The target is an Asp23/Gls24 family envelope stress response protein from Cytobacillus. Its binding site is a helical surface with a hydrophobic centre, bordered by serines and charged side chains.

Target sequence: MEKRDVEKQKVRKFIISSIVESNIRYLQMDGAEEKVRLIRRSSEDIITRLDDQVIIEVRLSIRPYKEVLTDLMILQKQIIEDIRLLTGLRVGKVVLKIEHCSIDSIEKT

Starting design, an 89-residue minibinder: MSELEKIAEEVEEVIEKEEDDPERLRKLLKKFVKELAKEGGIEGERAAEIHEGYIKHLSPEELREKMKEGLEVYKELKKEKKKKKKKKK

This is the structural model for those sequences.
């Protein structure tokens, strides 16, 4: 990798963050509330290393529900496939870190 | 001036005036991502495709926030080019 490509890496990280954010939003189709979200609602929660392979850490807050583990596995797979398909970059791994599990009361409606 | 520069100026404008038209913001963000991705060696059509599905559901505020993120990346690109010119002296 050429060191002069630091600018390209910043662009690539921006695009990768968008792919991750897109997949998180799609996971929660039709839901009025976010049960899986970036812990600070910020792209800073998506830590990307662009060495020989893309390595991504995603810091999440979740609200427990029956299918959450299955949905996180789907999310991980979709992020990997989307990055490979849409950017052409090699993906080494995507780590979903559950840093907060919210037990906040569910709003009555 | 380049297409990216033209789009970045428009992005700055809509952020400053807090543009509220979601369709205008979506079209502009899509164009911005397309051109910005080329700087990263990513085909612009692929990048625009990613953002089309994503931005469809964003509020005007969320769209402007994503534009701010992209604009910061654009500004860093320009700063790095200036630093490289200074180092060559």
């Amino acid at each position: 990798m050429e060191k002069r490509d630091v600018e390209k890496q910043k662009v690539r990280k921006f695009i990768i963050s968008s792919i991750v954010e897109s997949n998180i939003r799609y996971l929660q189709m039709d839901g009025a509330e976010e049960k899986v979200r970036l812990i600070r609602r910020s792209s800073e929660d998506i830590i990307t290393r662009l060495d020989d392979q893309v390595i991504i850490e995603v810091r999440l807050s979740i609200r427990p529900y029956k299918e959450v583990l299955t949905d996180l596995m789907i999310l991980q797979k979709q992020i990997i496939e989307d990055i490979r398909l849409l950017t052409g970059l090699r993906v080494g791994k995507v780590v979903l870190k559950i840093e907060h599990c919210s037990i906040d009361s569910i709003e009555k409606t | 001036m380049s297409e990216l520069e033209k789009i970045a100026e428009e992005v700055e404008e809509v952020i400053e005036k807090e543009e509220d038209d979601p369709e205008r913001l979506r079209k502009l963000l899509k164009k911005f991502v397309k051109e910005l991705a080329k700087e990263g060696g990513i085909e612009g059509e692929r990048a625009a495709e990613i953002h089309e599905g994503y931005i469809k559901h964003l509020s005007p505020e969320e769209l402007r926030e994503k534009m701010k993120e992209g604009l910061e990346v654009y500004k860093e690109l320009k700063k790095e080019k200036k630093k490289k010119k200074k180092k060559k002296k």

The binder's helix 2 and the loop after it meet target Arg12, Phe14 and Ile15. Helix 3 covers target Ser18, Ile19, Ser22 and Leu86, while helix 4 runs from target Arg25 past Phe14 to Glu7. However plausible they look, all structures and binding effects here are computed predictions, not measurements.

## Step 1: H51S and K66I

With H51S and K66I, the design is predicted to bind far more weakly than the start, and both changes are dropped. Originally, binder His51 and Lys66 each hydrogen-bond to target Ser18, and the lysine also lies against target Phe14 and forms a salt bridge with Glu21.

The variant cannot be placed reliably on the target, so its contacts are unknown. A short serine and a nonpolar isoleucine probably cannot maintain this polar network, though their effects are not separated.

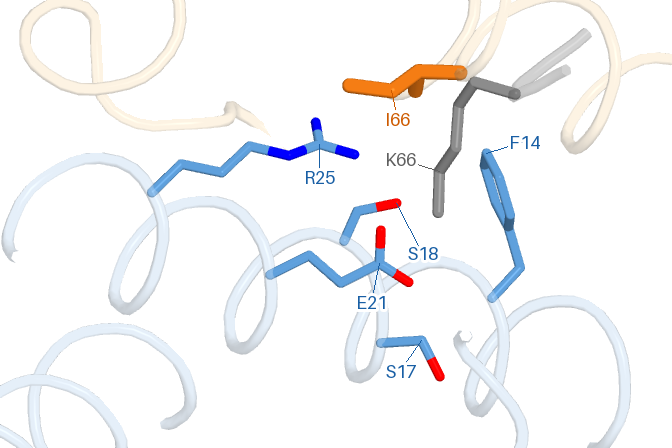
K66I near target Phe14, Ser18 and Glu21, with the old side chain gray, the new one orange and target residues blue. Dashes in these pictures mark polar contacts in a single prediction; the text goes by what most predictions agree on, which may be fewer bonds.

## Step 2: I50F and K84R

I50F and K84R together make predicted affinity rise sharply, and this becomes the best design so far. In helix 3, binder Ile50 touches target Ile19 and Leu86; the larger Phe50 keeps both and also reaches Ser22 and Asp82. In helix 4, Lys84 only grazes target Arg4 and Glu7, whereas Arg84 rests against the first and forms a salt bridge with the second.

Nearby, binder Ile42 replaces Arg46 against target Leu86. Fuller hydrophobic packing and the new charge pair may both help, but neither change is tested alone.

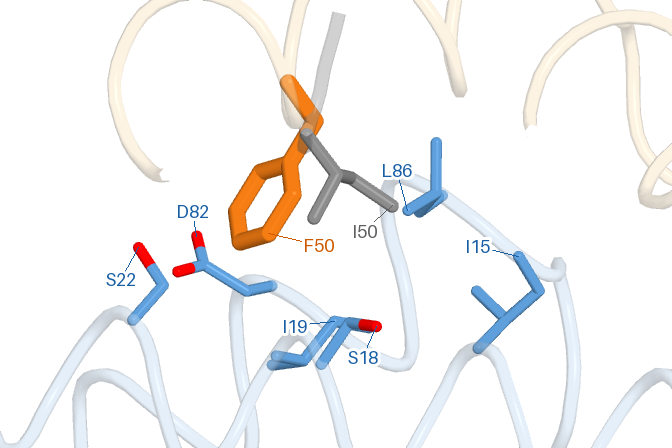
I50F among target Ile19, Ser22, Asp82 and Leu86.

## Step 3: I42L

The I42L variant is expected to be a weaker binder, so isoleucine stays. From the binder's loop, Ile42 touches target Arg12, Ile15, Leu86 and Thr87, of which leucine keeps only Ile15 and Thr87. The two side chains are equal in size but branch at different carbons, which suggests that shape matters here as well as hydrophobicity.

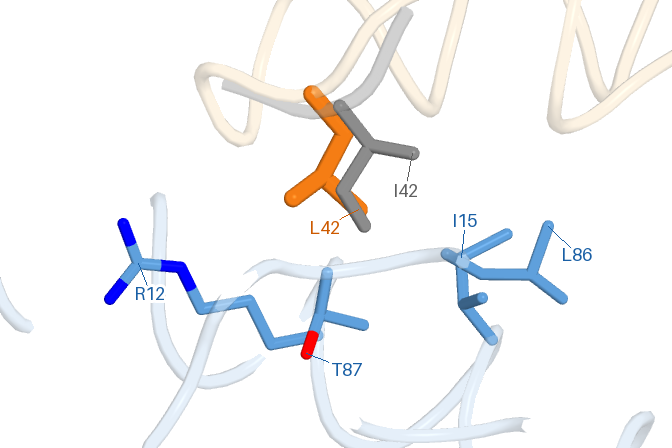
I42L beside target Arg12, Ile15, Leu86 and Thr87.

## Step 4: A47E and L77F

After A47E and L77F, predicted affinity falls steeply, and neither is kept. Binder Ala47 in helix 3 just brushes target Leu86, while Glu47 finds no lasting partner. In helix 4, Leu77 contacts target Glu7 and Val11, but Phe77 contacts only Glu7.

Binder His51 also loses its hydrogen bond to target Ser18. A carboxylate near a hydrophobic patch, or a bulky ring, could be shifting the binder, but the cause is not isolated.

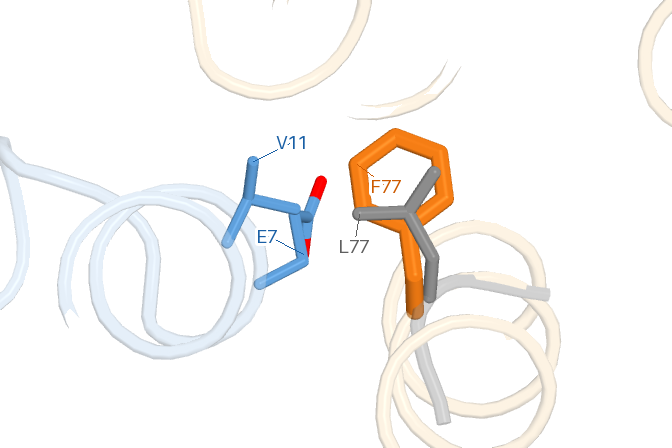
L77F next to target Glu7 and Val11.

## Step 5: K78E

K78E leaves predicted affinity about the same and is not adopted. Neither side chain at this helix 4 position stays in contact with the target, which is probably why even a charge reversal is tolerated.

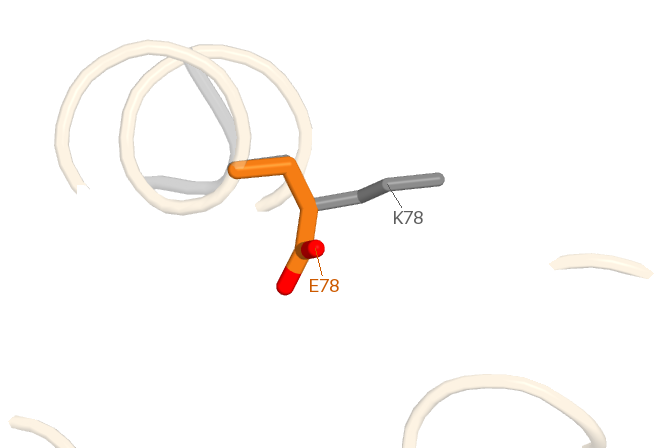
K78E, with no target residue close enough to draw.

## Step 6: L77H and R84F

The design with L77H and R84F is predicted to bind about as tightly as the best design so far, which stands. Binder His77 keeps leucine's contact with target Val11 and hydrogen-bonds to the backbone of Glu7. Phe84 gives up arginine's contacts with target Arg4 and Glu7 to lie against Val6. Gains may offset losses, or this end of helix 4 may simply be permissive.

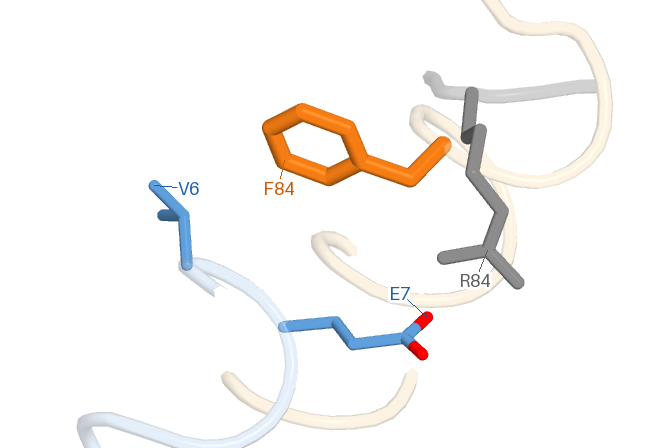
R84F near target Val6 and Glu7, with the old binder laid onto the new pose.

## Step 7: G40E

G40E is expected to give a much weaker binder and is discarded. In helix 2, the backbone of binder Gly40 hydrogen-bonds to target Arg12. Glu40 loses that bond and meets target Lys8 and Val11, while binder Ile42 comes away from target Ile15 and Leu86. Having no side chain, glycine probably allows a close approach that also seats the loop.

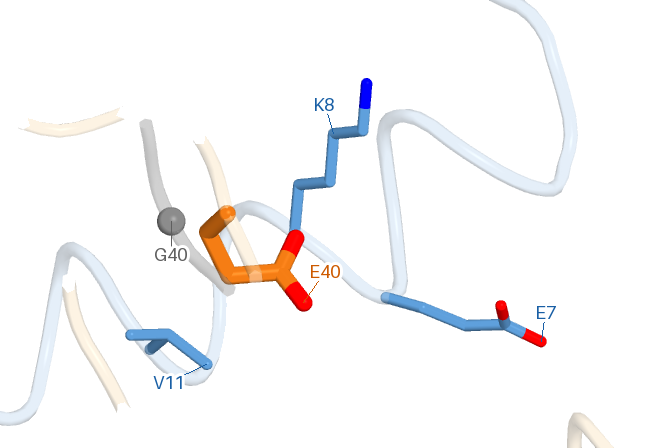
G40E facing target Glu7, Lys8 and Val11.

## Step 8: G40M

With G40M, predicted affinity again falls a long way, and glycine is retained. No dependable bound arrangement emerges, so the fate of the bond to target Arg12 is unknown. Since an uncharged replacement also fares poorly, bulk seems a likelier problem than charge alone.

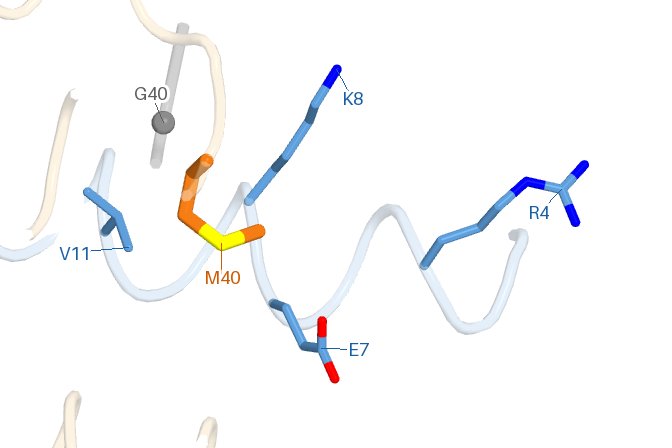
G40M near target Arg4, Glu7, Lys8 and Val11.

## Step 9: H57M

The H57M variant is predicted to bind more tightly and becomes the best design so far. Binder His57 in helix 3 touches only target Met29. Met57 adds packing against target Arg25 and Tyr26, and its backbone hydrogen-bonds to Arg25.

A flexible, nonpolar side chain plausibly suits this surface of methionine, aromatic ring and arginine's hydrocarbon stem. The gain comes despite lost contacts elsewhere, including that of binder Ile42 with target Arg12.

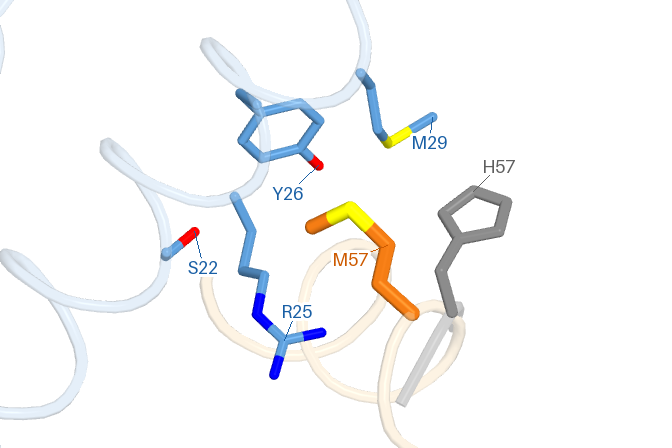
H57M against target Arg25, Tyr26 and Met29.

## Step 10: E5D

E5D makes no appreciable difference to predicted affinity and is left behind. This helix 1 position has no persistent target contact before or after, and the change preserves its charge.

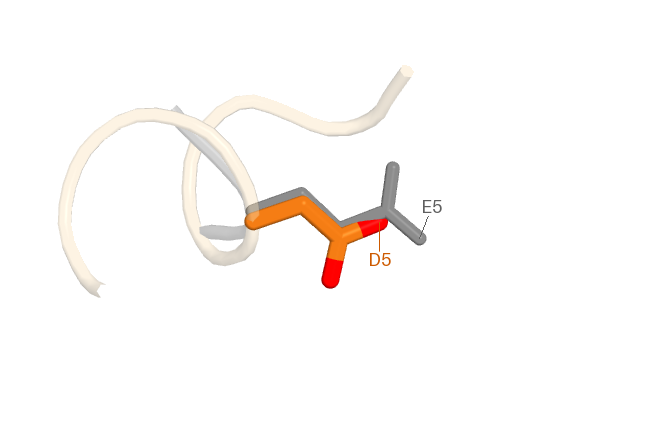
E5D, with no target residue within drawing distance.

## Step 11: L77V

L77V yields a design expected to be a comparable binder, and leucine remains. The shorter Val77 still reaches target Glu7 but loses Val11. That contact therefore looks dispensable, and its loss alone is unlikely to explain step 4.

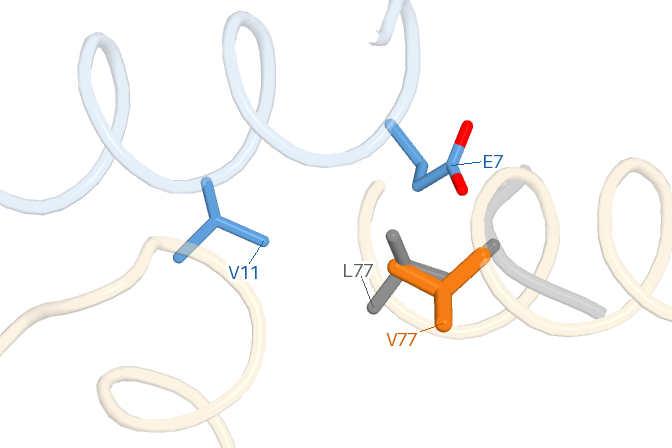
L77V beside target Glu7 and Val11.

## Step 12: G41D and I42L

Carrying G41D and I42L, the design is predicted to bind much more weakly, so the pair is rejected. Binder Gly41 in the loop has no regular partner, whereas Asp41 forms a salt bridge with target Lys8. Leu42 gains target Arg12 but again loses Leu86.

Step 3 makes leucine the likelier culprit, though the contacts do not explain why this fall is larger. A new salt bridge does not guarantee a predicted gain.

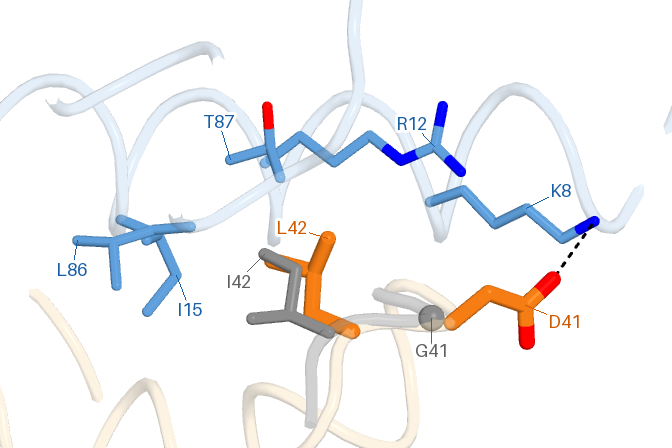
G41D and I42L with target Lys8, Arg12, Ile15, Leu86 and Thr87.

## Step 13: M57A and E80N

M57A combined with E80N makes predicted affinity fall, and neither goes forward. Binder Ala57 still touches target Arg25 but loses the hydrogen bond to it, along with the packing against Tyr26 and Met29. In helix 4, Asn80 replaces Glu80's like-charge approach to target Glu7 with a hydrogen bond.

Binder His51 also loses its bond to target Ser18. In light of step 9, removing methionine probably outweighs any relief of repulsion, although neither change is isolated.

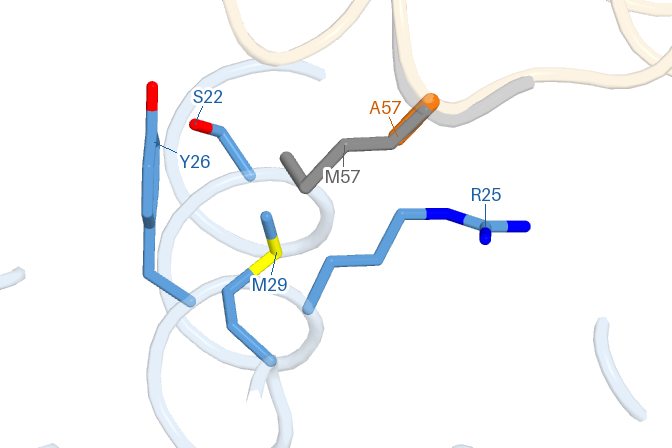
M57A near target Arg25, Tyr26 and Met29.

## Step 14: Y54F

With Y54F, predicted affinity holds roughly steady, and the change is not kept. Both rings at this helix 3 position lie against target Ser18, Glu21 and Ser22, but only tyrosine hydrogen-bonds to Glu21. The hydroxyl seems to add little, perhaps because water can serve the glutamate equally well.

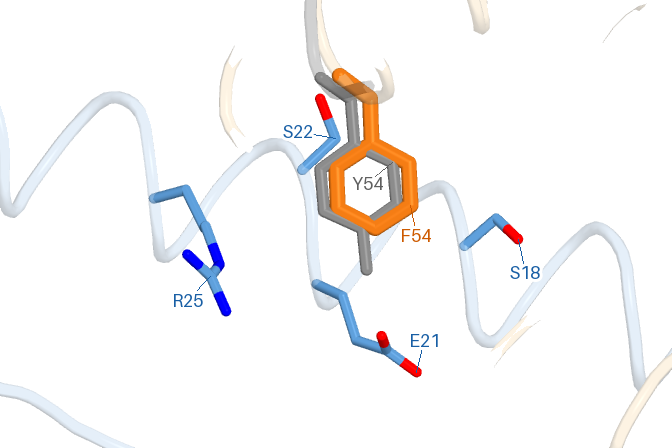
Y54F over target Ser18, Glu21 and Ser22.

## Step 15: G41D and Y54F

Pairing G41D with Y54F leaves predicted binding essentially unchanged, so the best design so far stays. Unlike glycine, binder Asp41 forms salt bridges with target Lys8 and Arg12, while Phe54 again keeps the ring contacts without the hydrogen bond. Since Y54F alone is neutral, these bridges appear to bring little, possibly because pairing charges means stripping water from them.

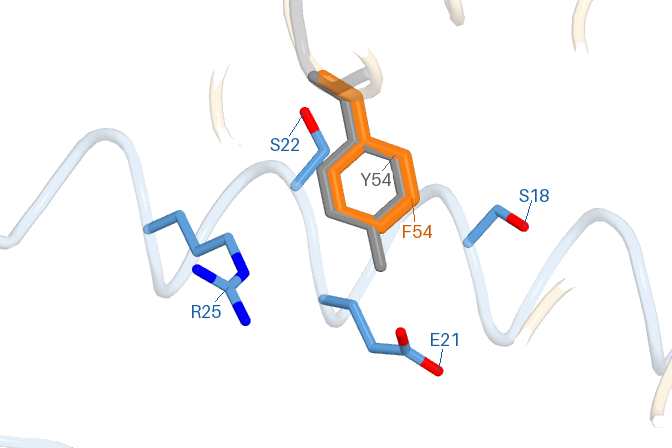
Y54F alongside target Ser18, Glu21, Ser22 and Arg25.

## Step 16: I42L and Y54F

I42L with Y54F is expected to make a weaker binder, and both are set aside. Binder Phe54 loses only its hydrogen bond to target Glu21, while Leu42 trades target Leu86 for Arg12. The single changes point to leucine as the cause. Every Leu42 variant lacks the Leu86 contact, making that the most consistent explanation.

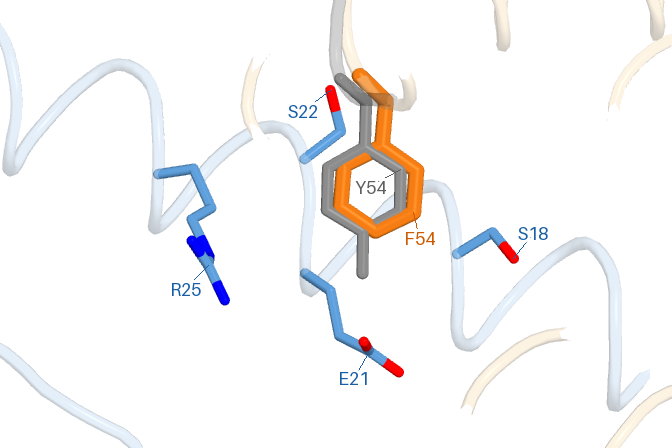
Y54F with target Ser18, Glu21 and Ser22 nearby.

## What the target wants

The best design overall carries I50F and K84R from step 2 and H57M from step 9. It is predicted to bind far more tightly than the start, with a confidently modelled interface.

Final sequence: MSELEKIAEEVEEVIEKEEDDPERLRKLLKKFVKELAKEGGIEGERAAEFHEGYIKMLSPEELREKMKEGLEVYKELKKEKKKRKKKKK

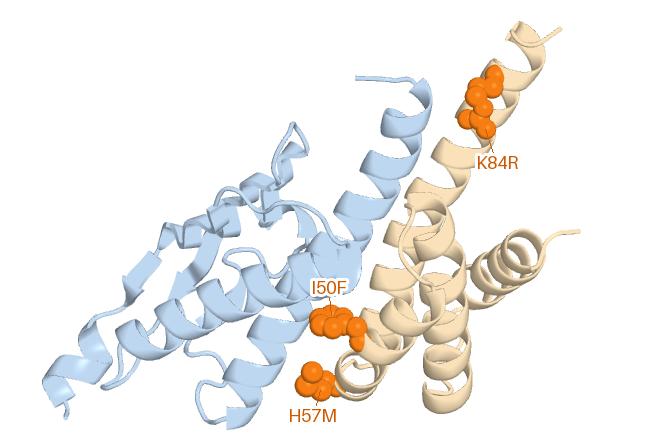
The whole final complex, with the target pale blue, the binder pale orange and side chains that differ from the start as orange spheres.

The predictions favor well-fitted hydrophobic side chains on the binder: isoleucine at 42 against target Ile15, Leu86 and Thr87, and methionine at 57 across target Arg25, Tyr26 and Met29. They also favor Phe50 over target Ile19 and Leu86 together with Arg84 near target Glu7, though the arginine appears replaceable. Around this core, they favor keeping binder Gly40 close to target Arg12, and binder His51 and Lys66 as polar partners for target Ser18 and Glu21. Either tyrosine or phenylalanine serves at binder position 54.

The changes to avoid, by these predictions, are a bulky side chain at 40, leucine at 42, and the pairs H51S with K66I, A47E with L77F, and M57A with E80N. Extra salt bridges from position 41, and the changes tried away from the interface, bring no predicted benefit.